A tryptophan on a helix, in the company of two tyrosines and many acidic side chains, was the most distinctive residue of this site on an acetyltransferase from Bacillales. The binder was a helical miniprotein of 63 residues.

Target sequence: MNNLFTIDCGDILLREFRIEDADAIYELTSQPEVYFFLPDWRSTKEQRLNWVTNYEIPDNKKFLLAVPNISGANYLKLGIILKETGEFIGFCNTGIKEELSEPNREVVYAISKQYSSRGYTTKAVKGLIKYLFENTEVELLNTVVLPHNLGSNKVIQKCGFRINGEIEIEDQTHYHYTLNKEDWKGKNNH

Starting binder sequence: MTLVERVKLMNTDSVQKTLFAEIAKMGSKEEAIAFLQQVEKEASDVEDVARAAGYLIKNVEKQ

Predicted complex (target, then binder):
């Protein structure tokens, strides 16, 4: 039995990375539309296989074992899987943003250009938000987005985040978005 | 295995976390910057590690 953690998001599924995803992640993160905004995800093919196998899979398991108390956990990295085809079309992750003052739990997301502007990323991020607020001690989520990343800005706004200032990261100004659990509950429980 | 040899194998998230944890143990800005400069130099063949070290140098200098 080899059951991976999943979050059902309707026509997409969020799922733990597996070794077989390494090539799809490499191809996704080699797209200019992805690595231009997320350069830390760019890799060689060999690096990607190593990172998935030896870091991301084990670290995902450590995160899930720590739930509900994830204050010491690093990240959870999930693939966005199109249910219709089984295709790996993006990723949706939580991590710690060291550049931000605590509480600095972050969400990060990317989608393949082929599947952009179809609502998939919004569904993925909403699913991760719900999981974190309902299953962990997290009270505040953060995202940092370059102002000219129009797609990412629209996604995070649709997820109910509010702009909470700006932050300089690697000599570039980013919008700093936040979502607190109480505001999220008010929107989703009325 | 040295710290630099270890971080060269890590994904970027783990590099950043590892380097941040190391400089947090140090007693001065000067010590932290010197350490990060050494990492940047020794890991110049691994672009993401060198970039992470360079970024942290700038962060430390701002404090």
């Amino acid at each position: 039995m080899n059951n991976l953690f999943t979050i059902d998001c309707g026509d997409i599924l969020l799922r733990e990375f597996r070794i077989e995803d390494a090539d799809a992640i490499y191809e996704l993160t080699s797209q200019p539309e992805v690595y231009f905004f997320l350069p830390d995800w760019r890799s060689t093919k060999e690096q990607r296989l190593n990172w998935v196998t030896n870091y991301e899979i084990p670290d995902n398991k450590k995160f899930l074992l720590a739930v509900p108390n994830i204050s010491g956990a690093n990240y959870l990295k999930l693939g966005i899987i199109l249910k219709e085809t089984g295709e790996f079309i993006g990723f949706c992750n939580t991590g710690i943003k060291e550049e931000l003052s605590e509480p600095n739990r972050e969400v990060v997301y990317a989608i393949s250009k082929q599947y952009s502007s179809r609502g998939y990323t919004t569904k993925a991020v909403k699913g991760l938000i719900k999981y974190l607020f309902e299953n962990t001690e997290v009270e505040l989520l953060n995202t940092v987005v370059l102002p000219h990343n129009l797609g990412s800005n629209k996604v995070i706004q649709k997820c109910g985040f509010r702009i909470n200032g700006e932050i300089e990261i690697e000599d570039q100004t980013h919008y700093h978005y936040t979502l607190n659990k109480e505001d999220w509950k008010g929107k989703n429980n009325h | 295995m040295t710290l630099v040899e270890r971080v060269k194998l890590m994904n970027t998230d783990s590099v950043q976390k590892t380097l941040f944890a190391e400089i947090a143990k140090m007693g001065s800005k000067e010590e932290a910057i010197a350490f990060l400069q050494q990492v940047e130099k020794e890991a110049s063949d691994v672009e993401d590690v060198a970039r992470a070290a360079g970024y942290l140098i700038k962060n430390v200098e701002k404090q």

All structures and binding outcomes here were predicted by computer, and none was measured experimentally. Each step mutated the reference, meaning the best binder so far, and was compared with it.

## Step 1: Thr12→Arg and Gln16→Glu

In the binder's second helix, Thr12 lay against target Asp40 and hydrogen-bonded to its backbone, while Gln16 grazed the same aspartate. The pair was computed to be strongly unfavorable and left no reliable binding geometry. Crowding by arginine or repulsion between glutamate and Asp40 could each have been responsible.

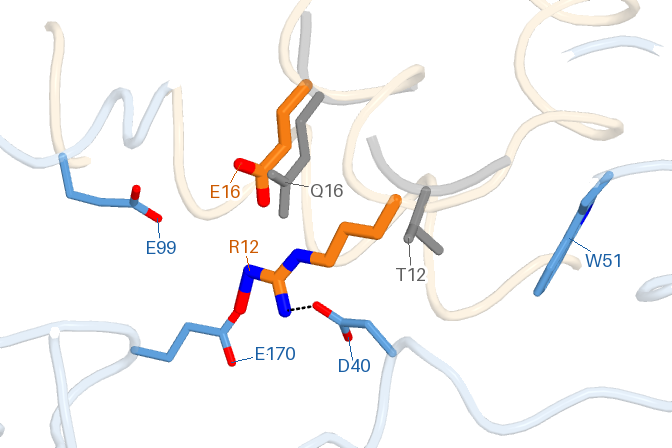
Thr12→Arg and Gln16→Glu near target Asp40, Trp51, Glu99 and Glu170, with old side chains gray, new ones orange and target residues blue. The close-ups each come from a single predicted structure, whose polar contacts are dashed; a bond that most other predictions lack is treated as absent in the text.

## Step 2: Asp13→Tyr

Binder Asp13 formed a salt bridge with target Lys77 and touched Tyr75, although it sat near the like charge of Glu56. The calculation heavily disfavored tyrosine and could not place the binder with confidence. Losing the salt bridge and adding bulk probably outweighed any relief from repulsion.

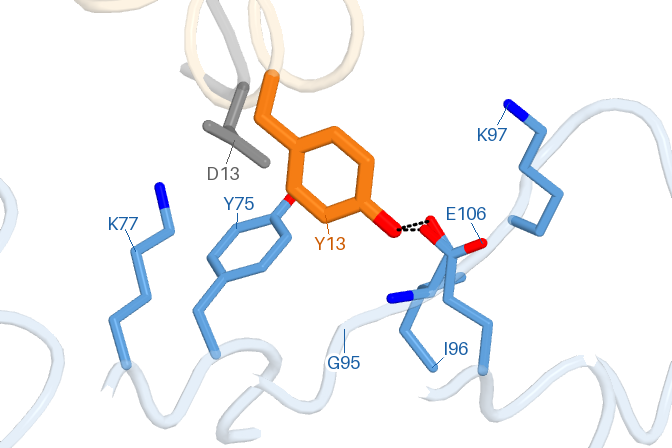
Asp13→Tyr with target residues including Tyr75 and Lys77.

## Step 3: Arg51→Asn

Arg51, in the binder's fourth helix, made a salt bridge with target Asp40. Asparagine was predicted to be very damaging. No dependable complex emerged, plausibly because a short, neutral amide offered neither arginine's reach nor its charge.

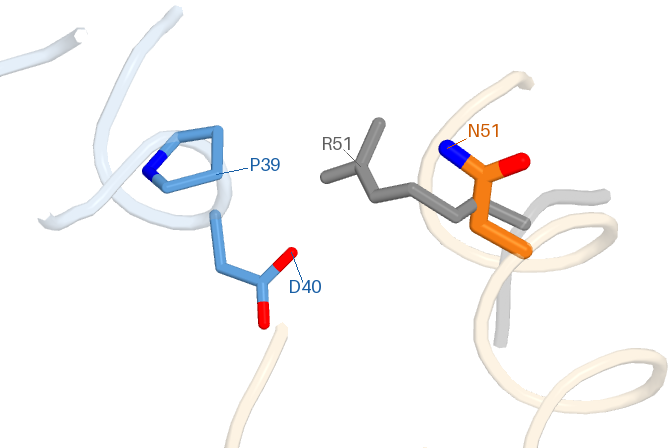
Arg51→Asn beside target Pro39 and Asp40.

## Step 4: Phe20→Val

Phe20, in the binder's second helix, only brushed target Glu98. Valine was predicted to be tolerated, with no real gain, and was not kept. It made no stable target contact, while binder Arg51 picked up one with target Pro39. The ring had apparently contributed little.

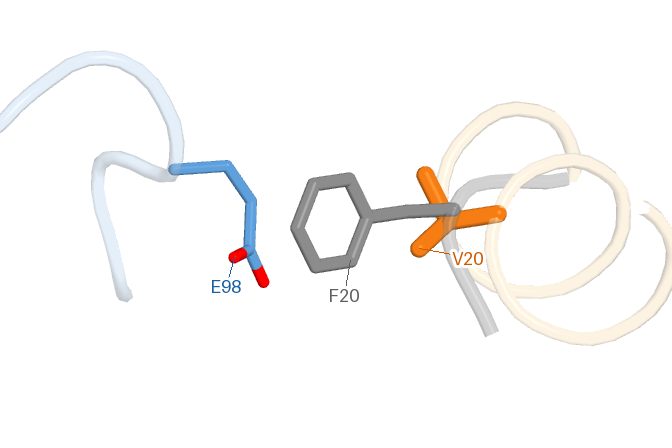
Phe20→Val near target Glu98.

## Step 5: Gln16→Tyr

Binder Gln16 had only marginal contact with target Asp40. Tyrosine was computed to be favorable, and this variant became the reference. The new side chain rested against Asp40 and hydrogen-bonded to it, suggesting that a large ring tipped with a hydroxyl reached the acidic surface better than glutamine.

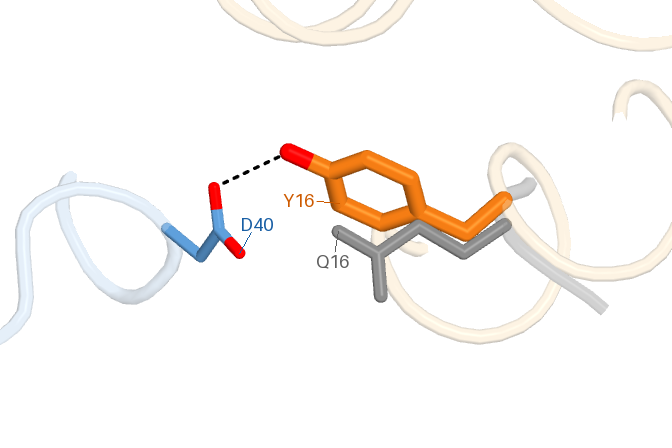
Gln16→Tyr beside target Asp40.

## Step 6: Tyr55→Asp

The binder's Tyr55, in the fourth helix, hydrogen-bonded to target Glu99 and lay against that residue, Ile169 and Glu170. Aspartate was strongly disfavored by the calculation, and the binder's placement became uncertain. The likely cost was twofold: the ring's broad surface disappeared, and a negative charge arrived near two glutamates.

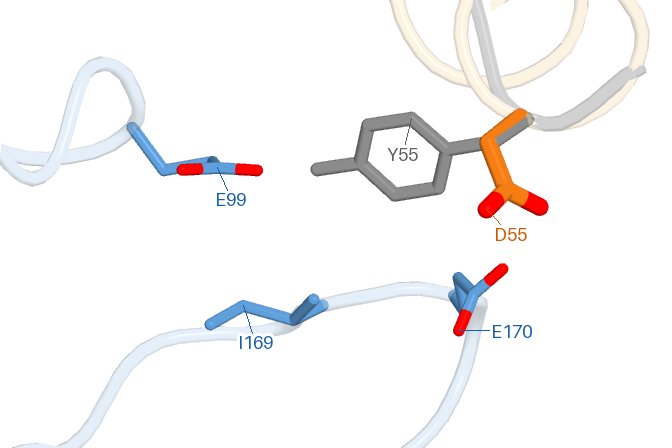
Tyr55→Asp, laid onto the earlier design's pose, with target Glu99, Ile169 and Glu170.

## Step 7: Arg51→Ala

In the reference, binder Arg51 touched target Pro39 and Asp40 and kept its salt bridge to the latter. Alanine was computed to be highly unfavorable, with no trustworthy bound arrangement. As with asparagine, loss of the long, charged side chain was the simplest explanation.

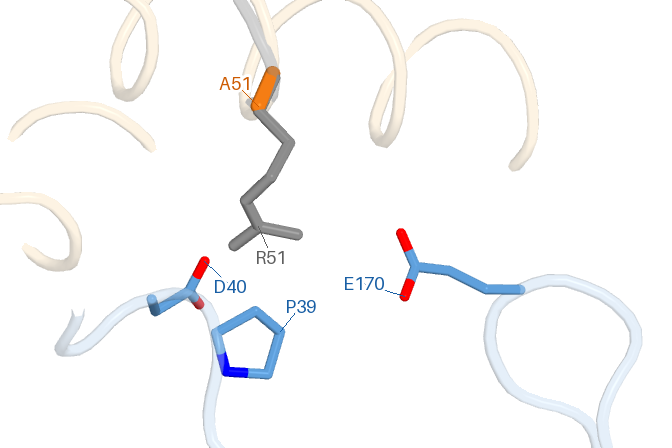
Arg51→Ala, superposed on the earlier design's pose, with target Pro39, Asp40 and Glu170.

## Step 8: Asn11→Phe and Arg51→Val

Asn11, in a binder loop, nestled against the target's Trp51 and Tyr55 and hydrogen-bonded to its Tyr75; binder Arg51 paired with target Asp40. Together the mutations were predicted to be severely damaging, leaving the interface unresolved. Other replacements of Arg51 had done as much alone, so this said little about phenylalanine.

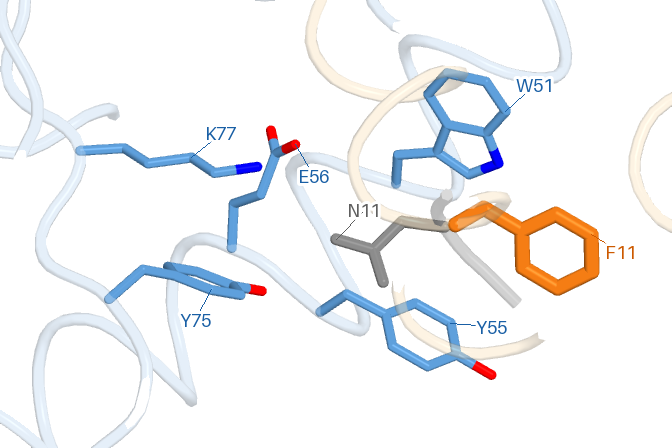
Asn11→Phe, laid onto the earlier design's pose, among target Trp51, Tyr55, Glu56, Tyr75 and Lys77.

## Step 9: Asp48→Tyr and Lys62→Asn

On the binder's fourth helix, Asp48 hydrogen-bonded to target Gln47 and touched Trp51, while Lys62 formed a salt bridge with target Asp171. The calculation disfavored the pair. Tyr48 still met Trp51 but lacked the hydrogen bond, and Asn62 made no lasting contact. Binder Tyr16 also lost its hold on target Asp40, although binder Asp13 no longer sat close to target Glu56. The missing polar contacts may have mattered, but neither mutation could be blamed alone.

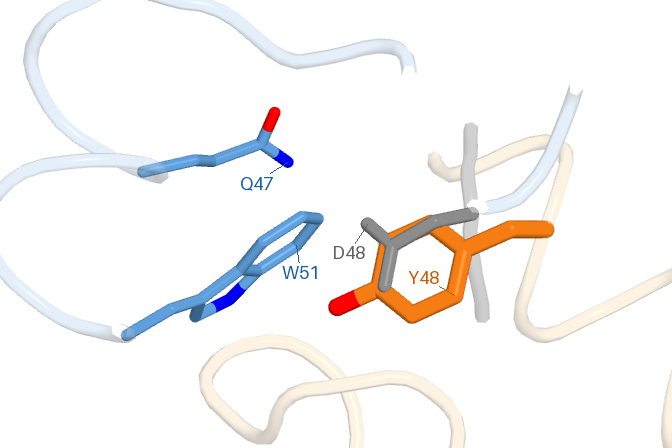
Asp48→Tyr beside target Gln47 and Trp51.

## Step 10: Val46→Ile and Tyr55→Glu

Val46, in a binder loop, scarcely reached target Gln47, whereas binder Tyr55 engaged target Glu99, Ile169 and Glu170. This combination was computed to be very unfavorable and gave no credible complex. By analogy with step 6, replacing the ring with an acid was the likelier cause, though the mutations were not separated.

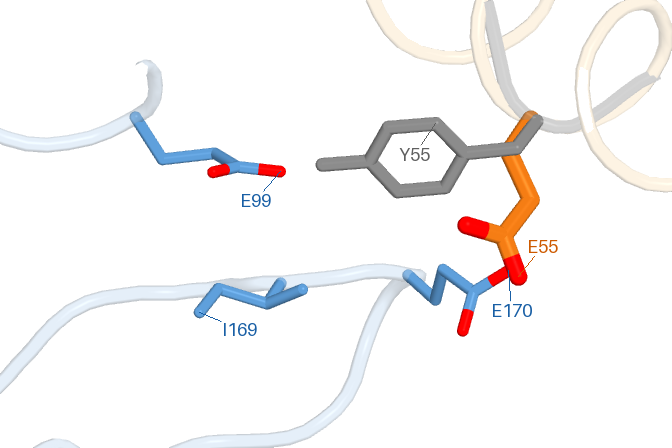
Tyr55→Glu, superposed on the earlier design's pose, with target Glu99, Ile169 and Glu170.

## Step 11: Asn11→Asp and Val46→Asn

Binder Asn11 sat among the target's Trp51, Tyr55 and Tyr75, and binder Val46 skimmed target Gln47. The calculation strongly disfavored the double mutation, and no binding mode was well defined. A new negative charge near target Glu56 was one possible cause, and a disturbed loop at binder position 46 another.

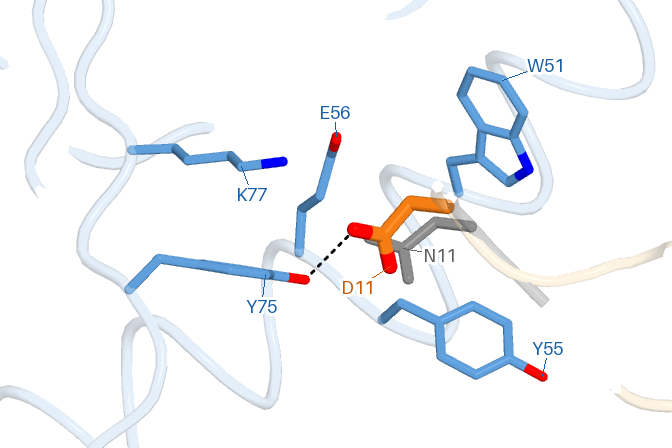
Asn11→Asp among target Trp51, Tyr55, Glu56, Tyr75 and Lys77.

## Step 12: Asp48→Ile

Binder Asp48 contacted target Trp51 and hydrogen-bonded to Gln47. Isoleucine was predicted to be tolerated, about level with the reference, which stayed in place. It retained the Trp51 contact, but the Gln47 bond vanished, as did the contacts between binder Tyr16 and target Asp40. Those interactions therefore seemed dispensable or replaceable, which pointed to the tyrosine's bulk or the loss of Lys62 in step 9.

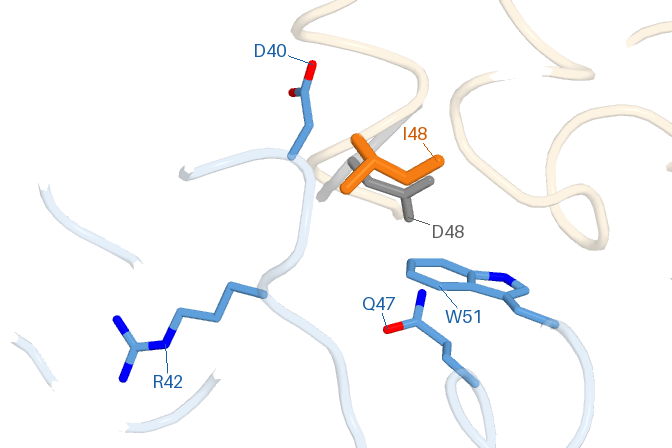
Asp48→Ile with target Asp40, Arg42, Gln47 and Trp51.

## Step 13: Asn59→Arg

Asn59, in the binder's fourth helix, made only glancing contact with target Glu99. Arginine was predicted to be advantageous and joined Tyr16 in the reference. It lay along Glu99, formed a salt bridge with it and hydrogen-bonded to the backbone of target Glu98; binder Lys62 also gained a salt bridge to target Glu168. Length and positive charge probably both suited the acidic loop.

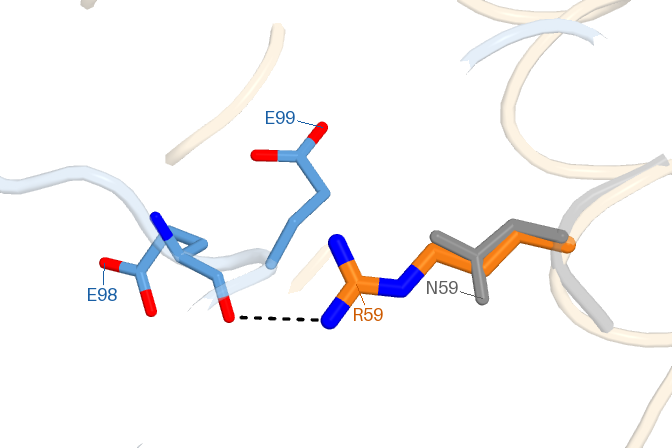
Asn59→Arg beside target Glu98 and Glu99.

## Step 14: Phe20→Arg and Asp48→Arg

Binder Phe20 now rested on target Glu98, while binder Asp48 still contacted target Gln47 and Trp51. The pair was favored by the calculation, and both mutations entered the reference. Arg20 kept the contact with Glu98 and added a salt bridge; Arg48 lay against Trp51 without bonding to Gln47.

Nearby, the backbone hydrogen bond to target Trp51 passed from binder Met10 to Leu9. Binder Asn11 traded its contacts with target Tyr55 and Tyr75 for a hydrogen bond to Glu56, and binder Thr12 gained one to target Asp40. Better charge complementarity was a reasonable explanation, but neither arginine was tested alone.

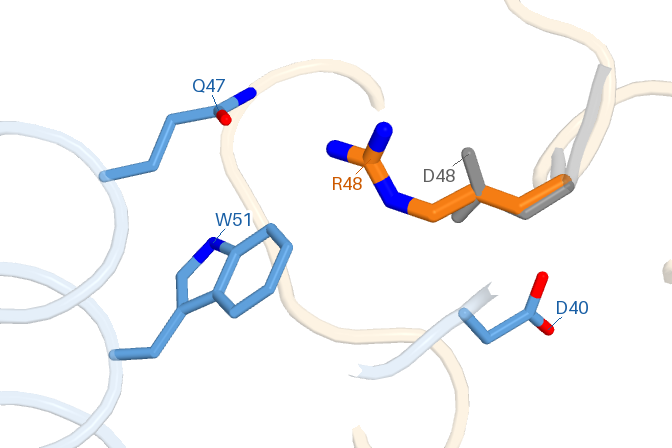
Asp48→Arg, with the old binder laid onto the new pose, near target Asp40, Gln47 and Trp51.

## Step 15: Ser14→Thr

Ser14, in the binder's second helix, leaned on the target's Tyr55. Threonine was computed to be about neutral and was not adopted. It made the same contact, so the extra methyl group appeared to fit without adding much.

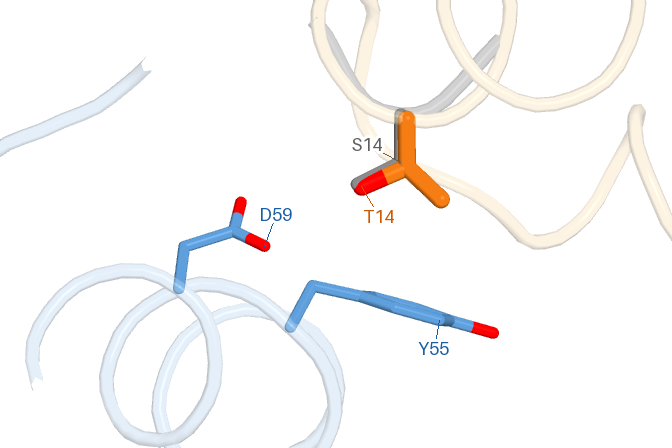
Ser14→Thr near target Tyr55 and Asp59.

## Step 16: Arg51→Pro

Binder Arg51 by now formed salt bridges with target Asp40 and Glu170 and lay against the latter. Proline was predicted to be highly damaging. Both bridges disappeared, leaving only a faint contact with Glu170. That loss probably drove the result, and proline may also have distorted the helix.

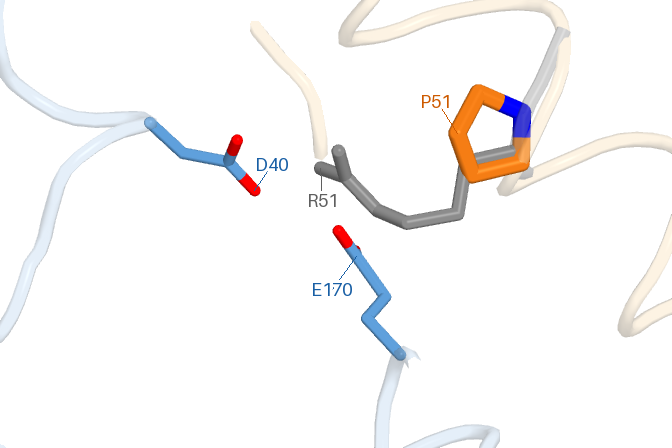
Arg51→Pro with target Asp40 and Glu170.

## The resulting binder and the target's preferences

The best design was the reference from step 14, carrying Gln16→Tyr, Phe20→Arg, Asp48→Arg and Asn59→Arg. It was computed to be far more favorable than the start, with a confidently predicted interface.

Final binder sequence: MTLVERVKLMNTDSVYKTLRAEIAKMGSKEEAIAFLQQVEKEASDVERVARAAGYLIKRVEKQ

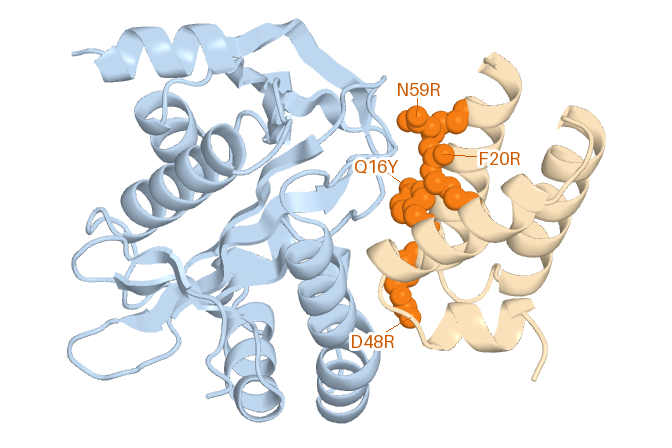
The whole final complex, with the target pale blue, the binder pale orange and side chains that differ from the start as orange spheres.

The predictions favored long, positive side chains facing the target's acids. Binder Arg51, paired with target Asp40 and Glu170, was the clearest case. In the final model, binder Arg59 reached target Glu102 and the backbone of Glu98 and Leu100. Arginines at binder positions 20 and 48, against target Glu98 and Trp51, were favored as a pair.

They also favored tyrosines at binder positions 16 and 55, where a ring could supply both surface contact and a hydrogen bond. Tyr16 ended up at target Glu98 and Glu99 rather than Asp40, and binder Tyr55 at target Glu99 and Glu170. Small polar residues appeared worth keeping at binder positions 11 to 13: aspartate at 13 for target Lys77 and, less certainly, asparagine at 11 and threonine at 12. Just before them, the backbone of binder Leu9 bonded to target Asn50 and Trp51.

Binder positions 14, 20 and 48 allowed some variation. The changes to avoid, according to the predictions, were replacing binder Arg51, exchanging Asp13 for a bulky ring, and putting an acid in place of binder Tyr55.